# Designing an antibody against PEA-15

The target is the DED domain of astrocytic phosphoprotein PEA-15 from Pongo abelii.

Target sequence: EYGTLLQDLTNNITLEDLEQLKSACKEDIPSEKSEEITTGSAWFSFLESHNKLDKDNLSYIEHIFEISRRPDLLTMVVD

Starting antibody Fv, numbered sequentially along each chain: VH: QVQLQQSGPRLVRPSQTLSLTCAISGDSITTNNIRWSWIRQSPSRGLEWLGRTYYRSSWKNDYAVSVKSRITVNPDTSRNQFTLQLNSVTPEDTALYYCARLHLNTGFYDIWGQGTLVTVSS VL: QSALTQPASVSGSPGQSITISCTGTSSDVRDIALASWYQQHPDKAPKVLLYEVSKRPSGVSSRFSGSKSGNTASLTISGLQAEDQADYHCSSLGSSGKWVFGGGTKLTVL

Folding the sequences together gives this model.
């Protein structure tokens, strides 16, 4: 289920992980907003607000997890 | 258990400086992922964010464009408090002033001071 | 001038559902992000109802729900009760990195 997936991903994203993930999408997140996003759930909510994420569109986060070398997170996305 | 206690004068004359203090108990002013903020409220404008201070490697400040030329928010780590100074006030600055804590983990203001109604009048 | 536009007032009868809108109207909030909603009773500080668009903190009734479509966030109150009579404020993270408020909505329960 989509909501459960996002919660599980959030539980597996540390603050250090989140900084790397945000760095991978820096061209899509202004630095001013990036400093205000400190949890996986806030990051996912931000991506949803910017049409980069929804229940039918997981490709952006799959790409970000891939380039950030997080196959564990990518595996969680594969349904 | 975290509390914000406001103090300061309630009457300020036009052209003078409005000064308010927000004392923090149950938390440290240097706590990570916190934004210490001043927000005011009037019947005509609702809630209006004015500015903030926070610690991230050094002290940072951000101010609303509408008051940027007149506002200062200062932290005081030794007293665990922060202040609002608003220069050159006019009657349009009459409002109920709040200090508030924004916690970035949730993105909302979770602790508010009791509010200080400041009237700007001669 | 508020960066987020809310209706000035709404009203409803006990048991009904009502919805309050919050629309980004400045360049800073053209895409509302991380919307939150606050309830404020007279002489009290605002209290959060929703954050991250639709999440409820512990202790907030499930009668309060939130959604977003385009640049408009919505708060829906179902099963309206007399105690819901209050002011309601939305907030959003702006592109400048600052958390801004709407102008507020007065809800009257008839």

All structures and binding effects here are computed predictions, presumably reasonable but not measured.

## Candidate 1

Problem: Light Leu34 rests against target Ala42 and Ser45, and light Val53 grazes Ser45. What do light L34Y and V53Q do?

Solution: Predicted binding is reduced, so the starting design remains the current lead. The antibody docks differently, with light Tyr34 meeting target Leu15, Glu19 and Thr38 and hydrogen-bonding to Glu19. Light Gln53 has no lasting contact. Tyrosine may be too large for leucine's site.

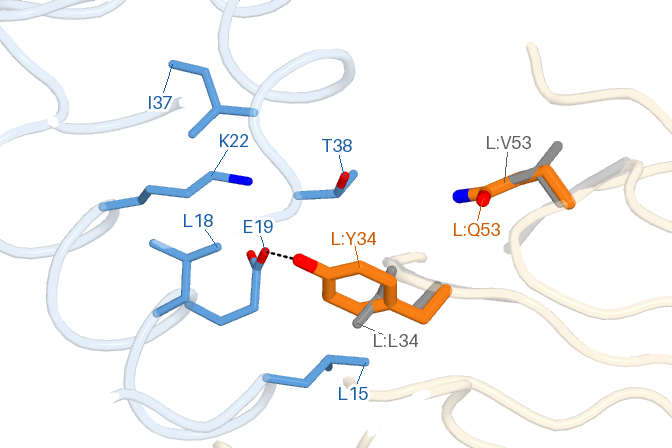
Light L34Y and V53Q with target Leu15, Glu19 and Thr38, the old binder overlaid on the new pose (old side chains gray, new orange, target blue). The close-ups each come from a single predicted structure, whose polar contacts are dashed; the text counts only contacts that most of the models share.

## Candidate 2

Problem: Heavy Arg56 forms a salt bridge with target Glu35, and heavy Asn105 hydrogen-bonds to target Thr38 and touches Thr39. Light Arg30 has no stable contact, while light Asp31 meets target His50. How do heavy R56K and N105D with light R30G and D31L fare?

Solution: Predicted binding is improved, and all four edits carry forward. Heavy Asp105 keeps the hydrogen bond, while the other new residues only brush the target. Light Asp28 gains a salt bridge to target Lys33, and light Ala33 and Lys68 gain hydrogen bonds to target Ser45. Light CDR1 may be settling more favorably.

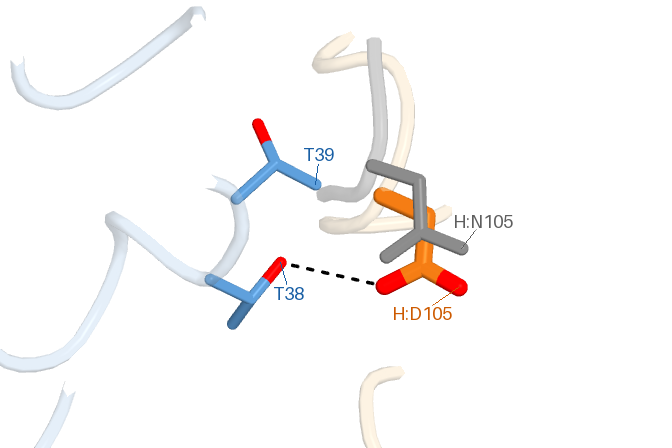
Heavy N105D with target Thr38 and Thr39.

## Candidate 3

Problem: Heavy Lys56 skims target Glu35, and light Gly30 skims target Lys33, Ser49 and His50. Light Glu52 hydrogen-bonds to target Ser41 and touches Ala42. What follows from heavy K56R with light G30Q and E52H?

Solution: This is expected to be a far weaker binder, with no reliable pose. Histidine may fail to replace glutamate as the serine's partner, though that edit is not isolated.

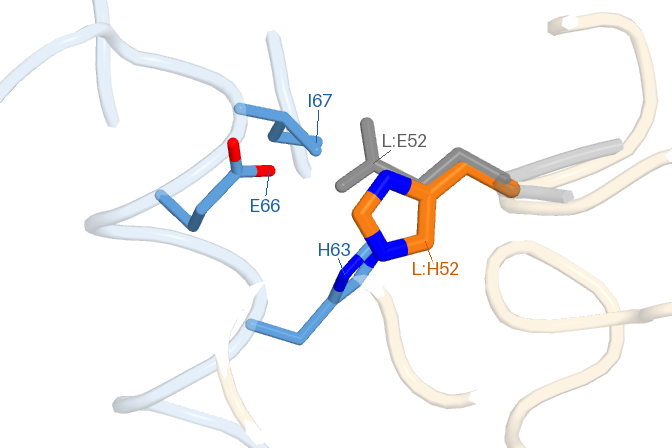
Light E52H with target His63, Glu66 and Ile67, old and new binders overlaid.

## Candidate 4

Problem: Light Leu93 lies against target Lys33 and Glu36. Light Gly94 grazes target Lys33, and heavy Lys56 grazes target Glu35. What happens with heavy K56R plus light L93G and G94D?

Solution: The predicted effect is strongly negative, and the docking becomes uncertain. Heavy Arg56 was accommodated in the starting design, so suspicion falls on light CDR3, which loses leucine's packing and adds a negative charge near target Glu36.

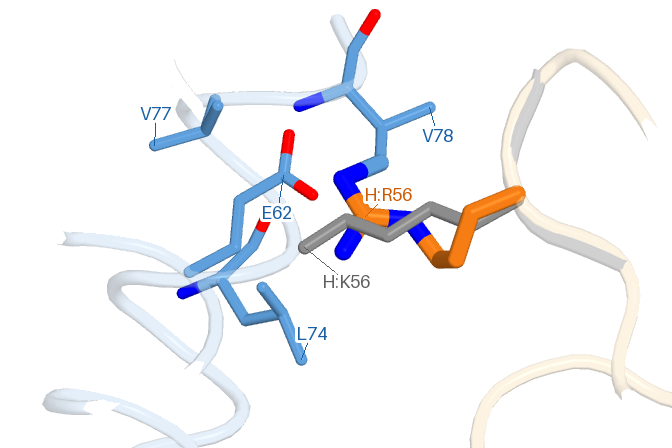
Heavy K56R with target Glu62, Leu74, Val77 and Val78, binders overlaid.

## Candidate 5

Problem: Heavy Leu104 contacts target Glu36 and Thr38, light Gly94 brushes target Lys33, and light Trp99 hydrogen-bonds to target Glu36. How do heavy L104N with light G94V and W99F compare?

Solution: The modelled interaction gets much weaker, leaving no trustworthy pose. Phenylalanine cannot donate tryptophan's hydrogen bond, and asparagine lacks leucine's nonpolar surface, so the hold on target Glu36 plausibly suffers twice.

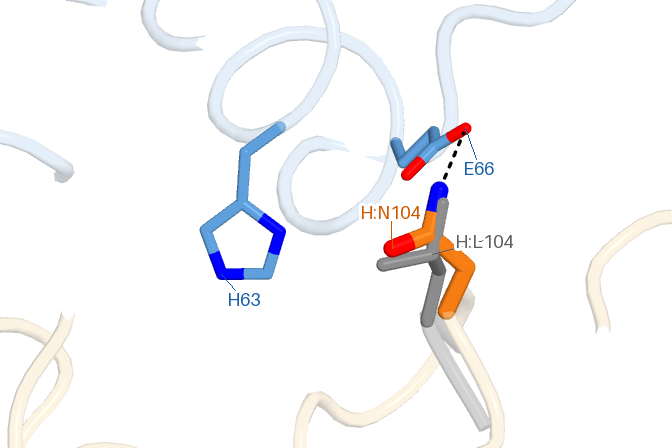
Heavy L104N with target His63 and Glu66, binders overlaid.

## Candidate 6

Problem: Heavy Thr106 and Phe108, both in CDR3, make no persistent target contact. What is the effect of heavy T106L and F108A?

Solution: The pair is predicted to be helpful and joins the current lead. Neither new residue engages the target, but heavy Asp105 gains a backbone hydrogen bond to target Thr38 and packing against Thr39. The benefit is probably indirect, through loop shape.

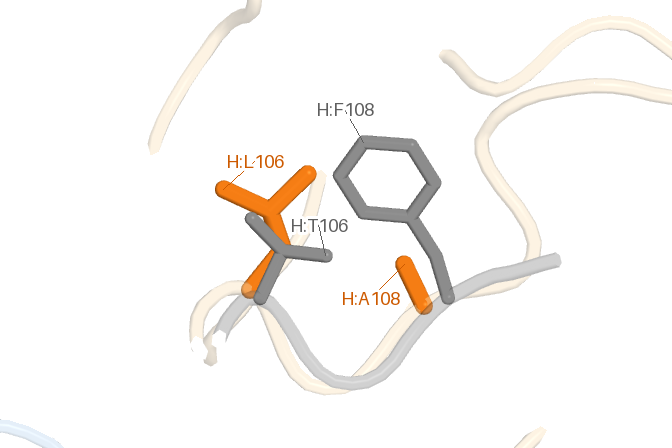
Heavy T106L and F108A, with no target residue close enough to draw.

## Candidate 7

Problem: Heavy Tyr109 has no regular target partner. Light Ala33 touches target Phe46 and makes a backbone hydrogen bond to Ser45. What do heavy Y109F and light A33V change?

Solution: Predicted binding is reduced. Heavy Phe109 stays unengaged, while light Val33 keeps the packing but loses the bond. Light CDR1 gains contacts with target Lys33 and His50, but the heavy chain loses salt bridges to target Glu35 and Glu36 and a bond to Thr38. Branched valine may nudge the interface out of alignment.

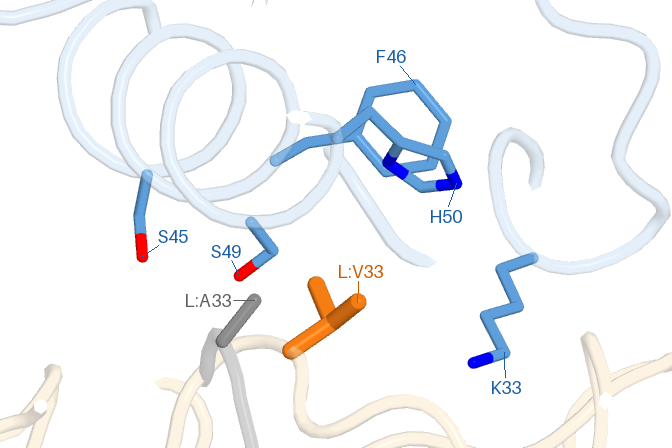
Light A33V with target Lys33, Ser45 and Phe46.

## Candidate 8

Problem: Heavy Asp105 hydrogen-bonds to target Thr38 and touches Thr39. Light Gly94 and Ser95 skim target Lys33, the serine also brushing Glu32. How do heavy D105N with light G94A and S95R fare?

Solution: The modelled interaction gets stronger, making this the current lead. Light Arg95 hydrogen-bonds to the backbone of target Ser49 and engages His50 through packing and a backbone bond. Light Ala94 grazes target Phe46, and heavy Asn105 retains one bond to target Thr38. Arginine's reach may help outweigh losses such as the salt bridge from light Asp28 to target Lys33.

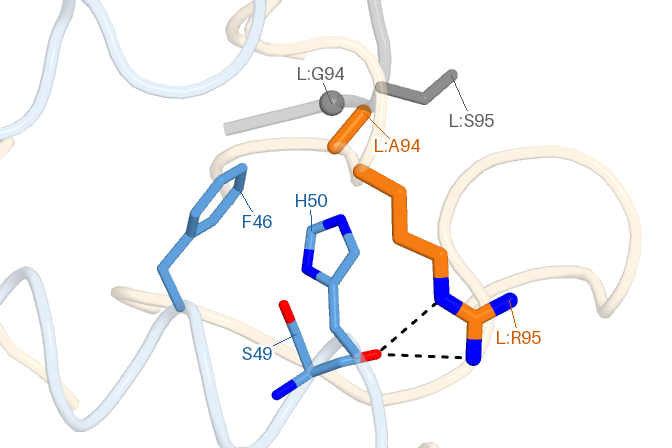
Light S95R and G94A with target Phe46, Ser49 and His50, binders overlaid.

## Candidate 9

Problem: Light Leu34 sits against target Ala42 and Ser45, with a backbone bond to the latter. Light Gly97 lightly contacts target Lys33, Glu36 and Phe46. What comes of light L34T and G97R?

Solution: Predicted binding is greatly reduced, and no dependable pose emerges. Threonine may cover the helix poorly, or arginine may crowd the space around glycine.

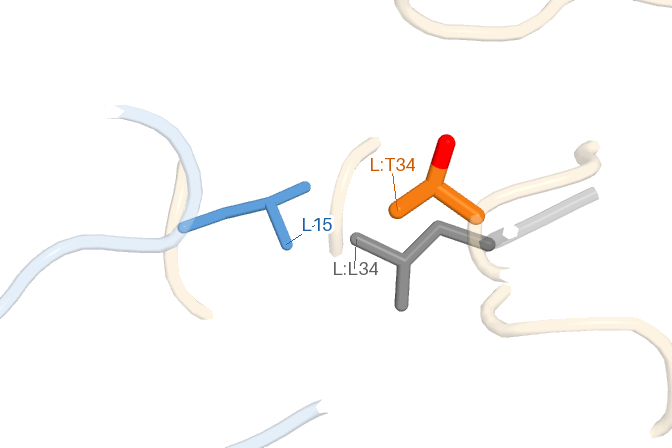
Light L34T with target Leu15, binders overlaid.

## Candidate 10

Problem: Light Glu52 bonds to target Ser41, light Ala94 brushes target Phe46, and light Arg95 holds target Ser49 and His50. What do light E52H, A94F and R95T do?

Solution: They are predicted to be very harmful, and the antibody's placement is uncertain. Replacing two hydrogen-bonding side chains while adding a bulky ring offers several possible causes. Both candidates containing light E52H fare badly, but neither tests it alone.

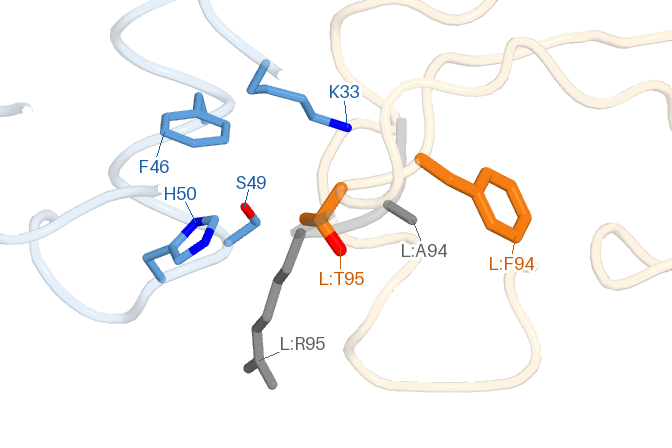
Light R95T and A94F with target Phe46, Ser49 and His50.

## Candidate 11

Problem: Light Leu31 touches target Ser49, light Ile32 and Ala33 skim the target helix around Ser45, and light Arg95 bonds to target Ser49 and His50. What results from light L31S, I32M, A33F and R95S?

Solution: Predicted binding is essentially unchanged, and the current lead stays. In a shifted pose, light Phe33 spans target Lys33, Ile37, Ser45, Phe46 and Ser49, and light Ser31 hydrogen-bonds to Ser49. Light Met32 has no stable contact, and light Ser95 only grazes target Glu32 and Lys33. The gains seem to balance the lost contacts of light Arg95 and Leu34.

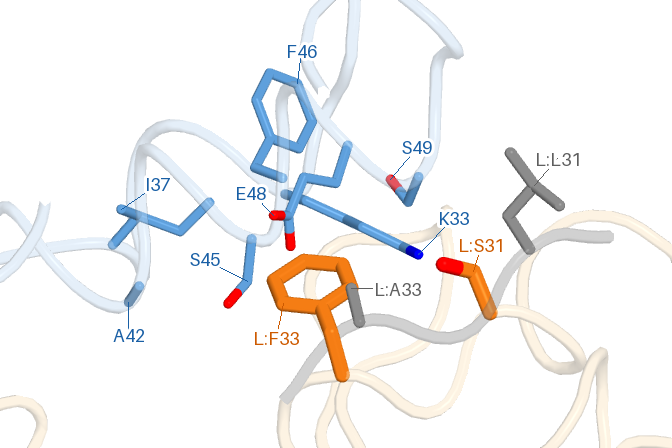
Light A33F and L31S with target Lys33, Ile37, Phe46 and Ser49.

## Candidate 12

Problem: Light Ala33 and Leu34 face the target helix around Ser45, light Lys55 brushes target Gln7 and Ser41, and light Arg95 engages target Ser49 and His50. How do light A33Y, L34W, K55L and R95Q compare?

Solution: A much weaker binder is expected, without a reliable pose. Two adjacent large rings may not fit against the helix, and glutamine may not reproduce arginine's contacts.

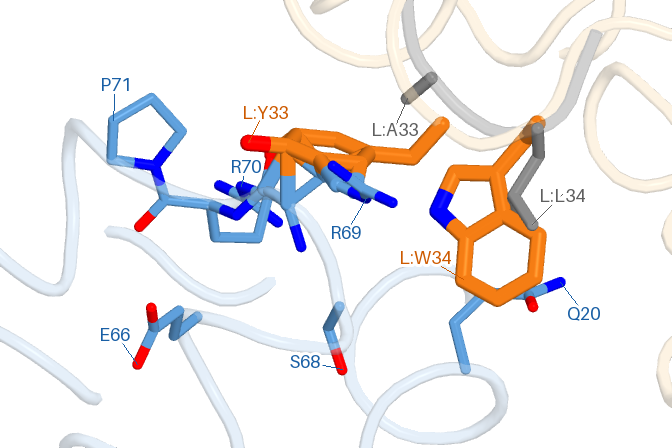
Light A33Y and L34W with target Gln20, Glu66 and Arg69, binders overlaid.

## Candidate 13

Problem: Light Leu31 meets target Ser49, light Ala33 grazes target Ser45, Phe46 and Ser49, and light Arg95 holds target Ser49 and His50. What happens with light L31S, A33F and R95S?

Solution: The predicted effect is negative. Light Phe33 again packs broadly, but both new serines make only glancing contact, and light Leu34 and Lys68 lose target Ser45 and Glu48, respectively. Candidate 11 differs only by light I32M, so methionine appears to help in this setting, perhaps through loop shape.

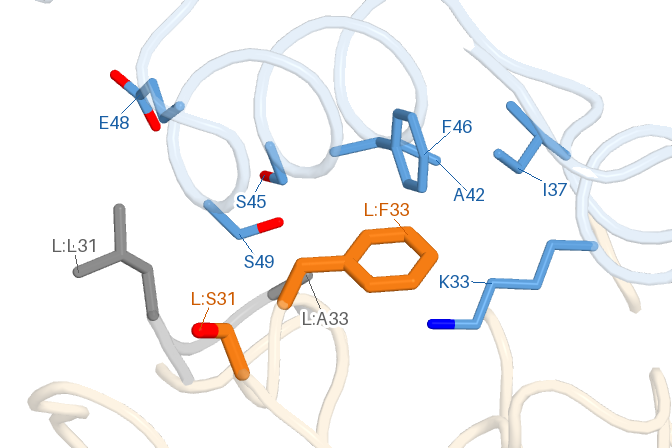
Light A33F and L31S with target Ile37, Ser45, Phe46 and Ser49.

## Candidate 14

Problem: Heavy Asn33 and Asn105 contact target Thr38. Light Arg95 bonds to target Ser49 and His50, and light Gly97 skims target Lys33, Glu36 and Phe46. What do heavy N33Q and N105Q with light R95Y and G97K do?

Solution: Predicted binding is sharply reduced, with the pose too uncertain to explain why. Longer amides may fit target Thr38 poorly, arginine's bonds may be missed, or lysine may crowd light position 97.

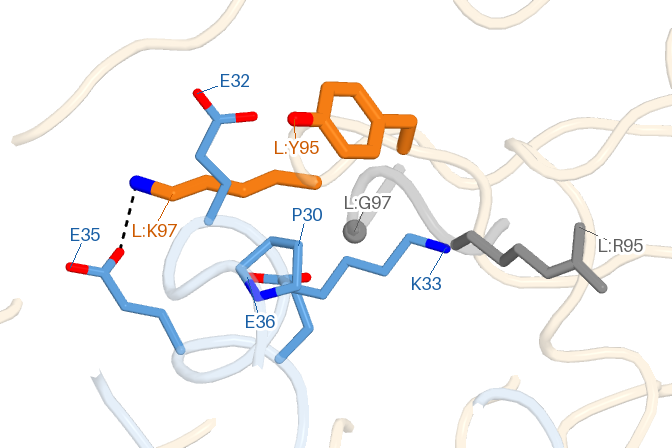
Light R95Y and G97K with target Glu32, Lys33 and Glu36, binders overlaid.

## What the target wants from a binder

Candidate 8 is the best overall and is predicted to bind far better than the start. It carries heavy R56K, T106L and F108A, plus light R30G, D31L, G94A and S95R.

Final sequence: VH: QVQLQQSGPRLVRPSQTLSLTCAISGDSITTNNIRWSWIRQSPSRGLEWLGRTYYKSSWKNDYAVSVKSRITVNPDTSRNQFTLQLNSVTPEDTALYYCARLHLNLGAYDIWGQGTLVTVSS VL: QSALTQPASVSGSPGQSITISCTGTSSDVGLIALASWYQQHPDKAPKVLLYEVSKRPSGVSSRFSGSKSGNTASLTISGLQAEDQADYHCSSLARSGKWVFGGGTKLTVL

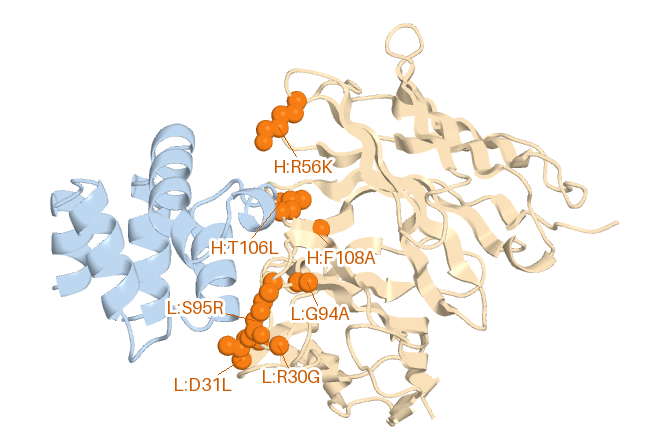
The final complex, with the target pale blue, the binder pale orange and side chains that differ from the start as orange spheres.

At the target's acidic loop, the predictions favor positive charges: heavy Arg35 and Arg52 for target Glu36, and heavy Lys56 for target Glu35. Light Trp99 adds a hydrogen bond to target Glu36. Nonpolar heavy Leu104 and the short polar heavy Asn33 and Asn105 surround target Thr38.

Along the adjoining helix, they favor leucines at light 31, 34 and 93, against target Ser49, Ala42 with Ser45, and Phe46, respectively. Long charged side chains supply polar contacts: light Glu52 to target Ser41, light Lys68 to target Glu48, and light Arg95 to target Ser49 and His50. Heavy Leu106 and Ala108 appear to help indirectly as a pair.

Because the edits came in groups, the cautions are tentative. The predictions disfavor aromatic rings or threonine at light 34, histidine at light 52, long basic side chains at light 97, and stripping away the packing and hydrogen bonds around target Glu36.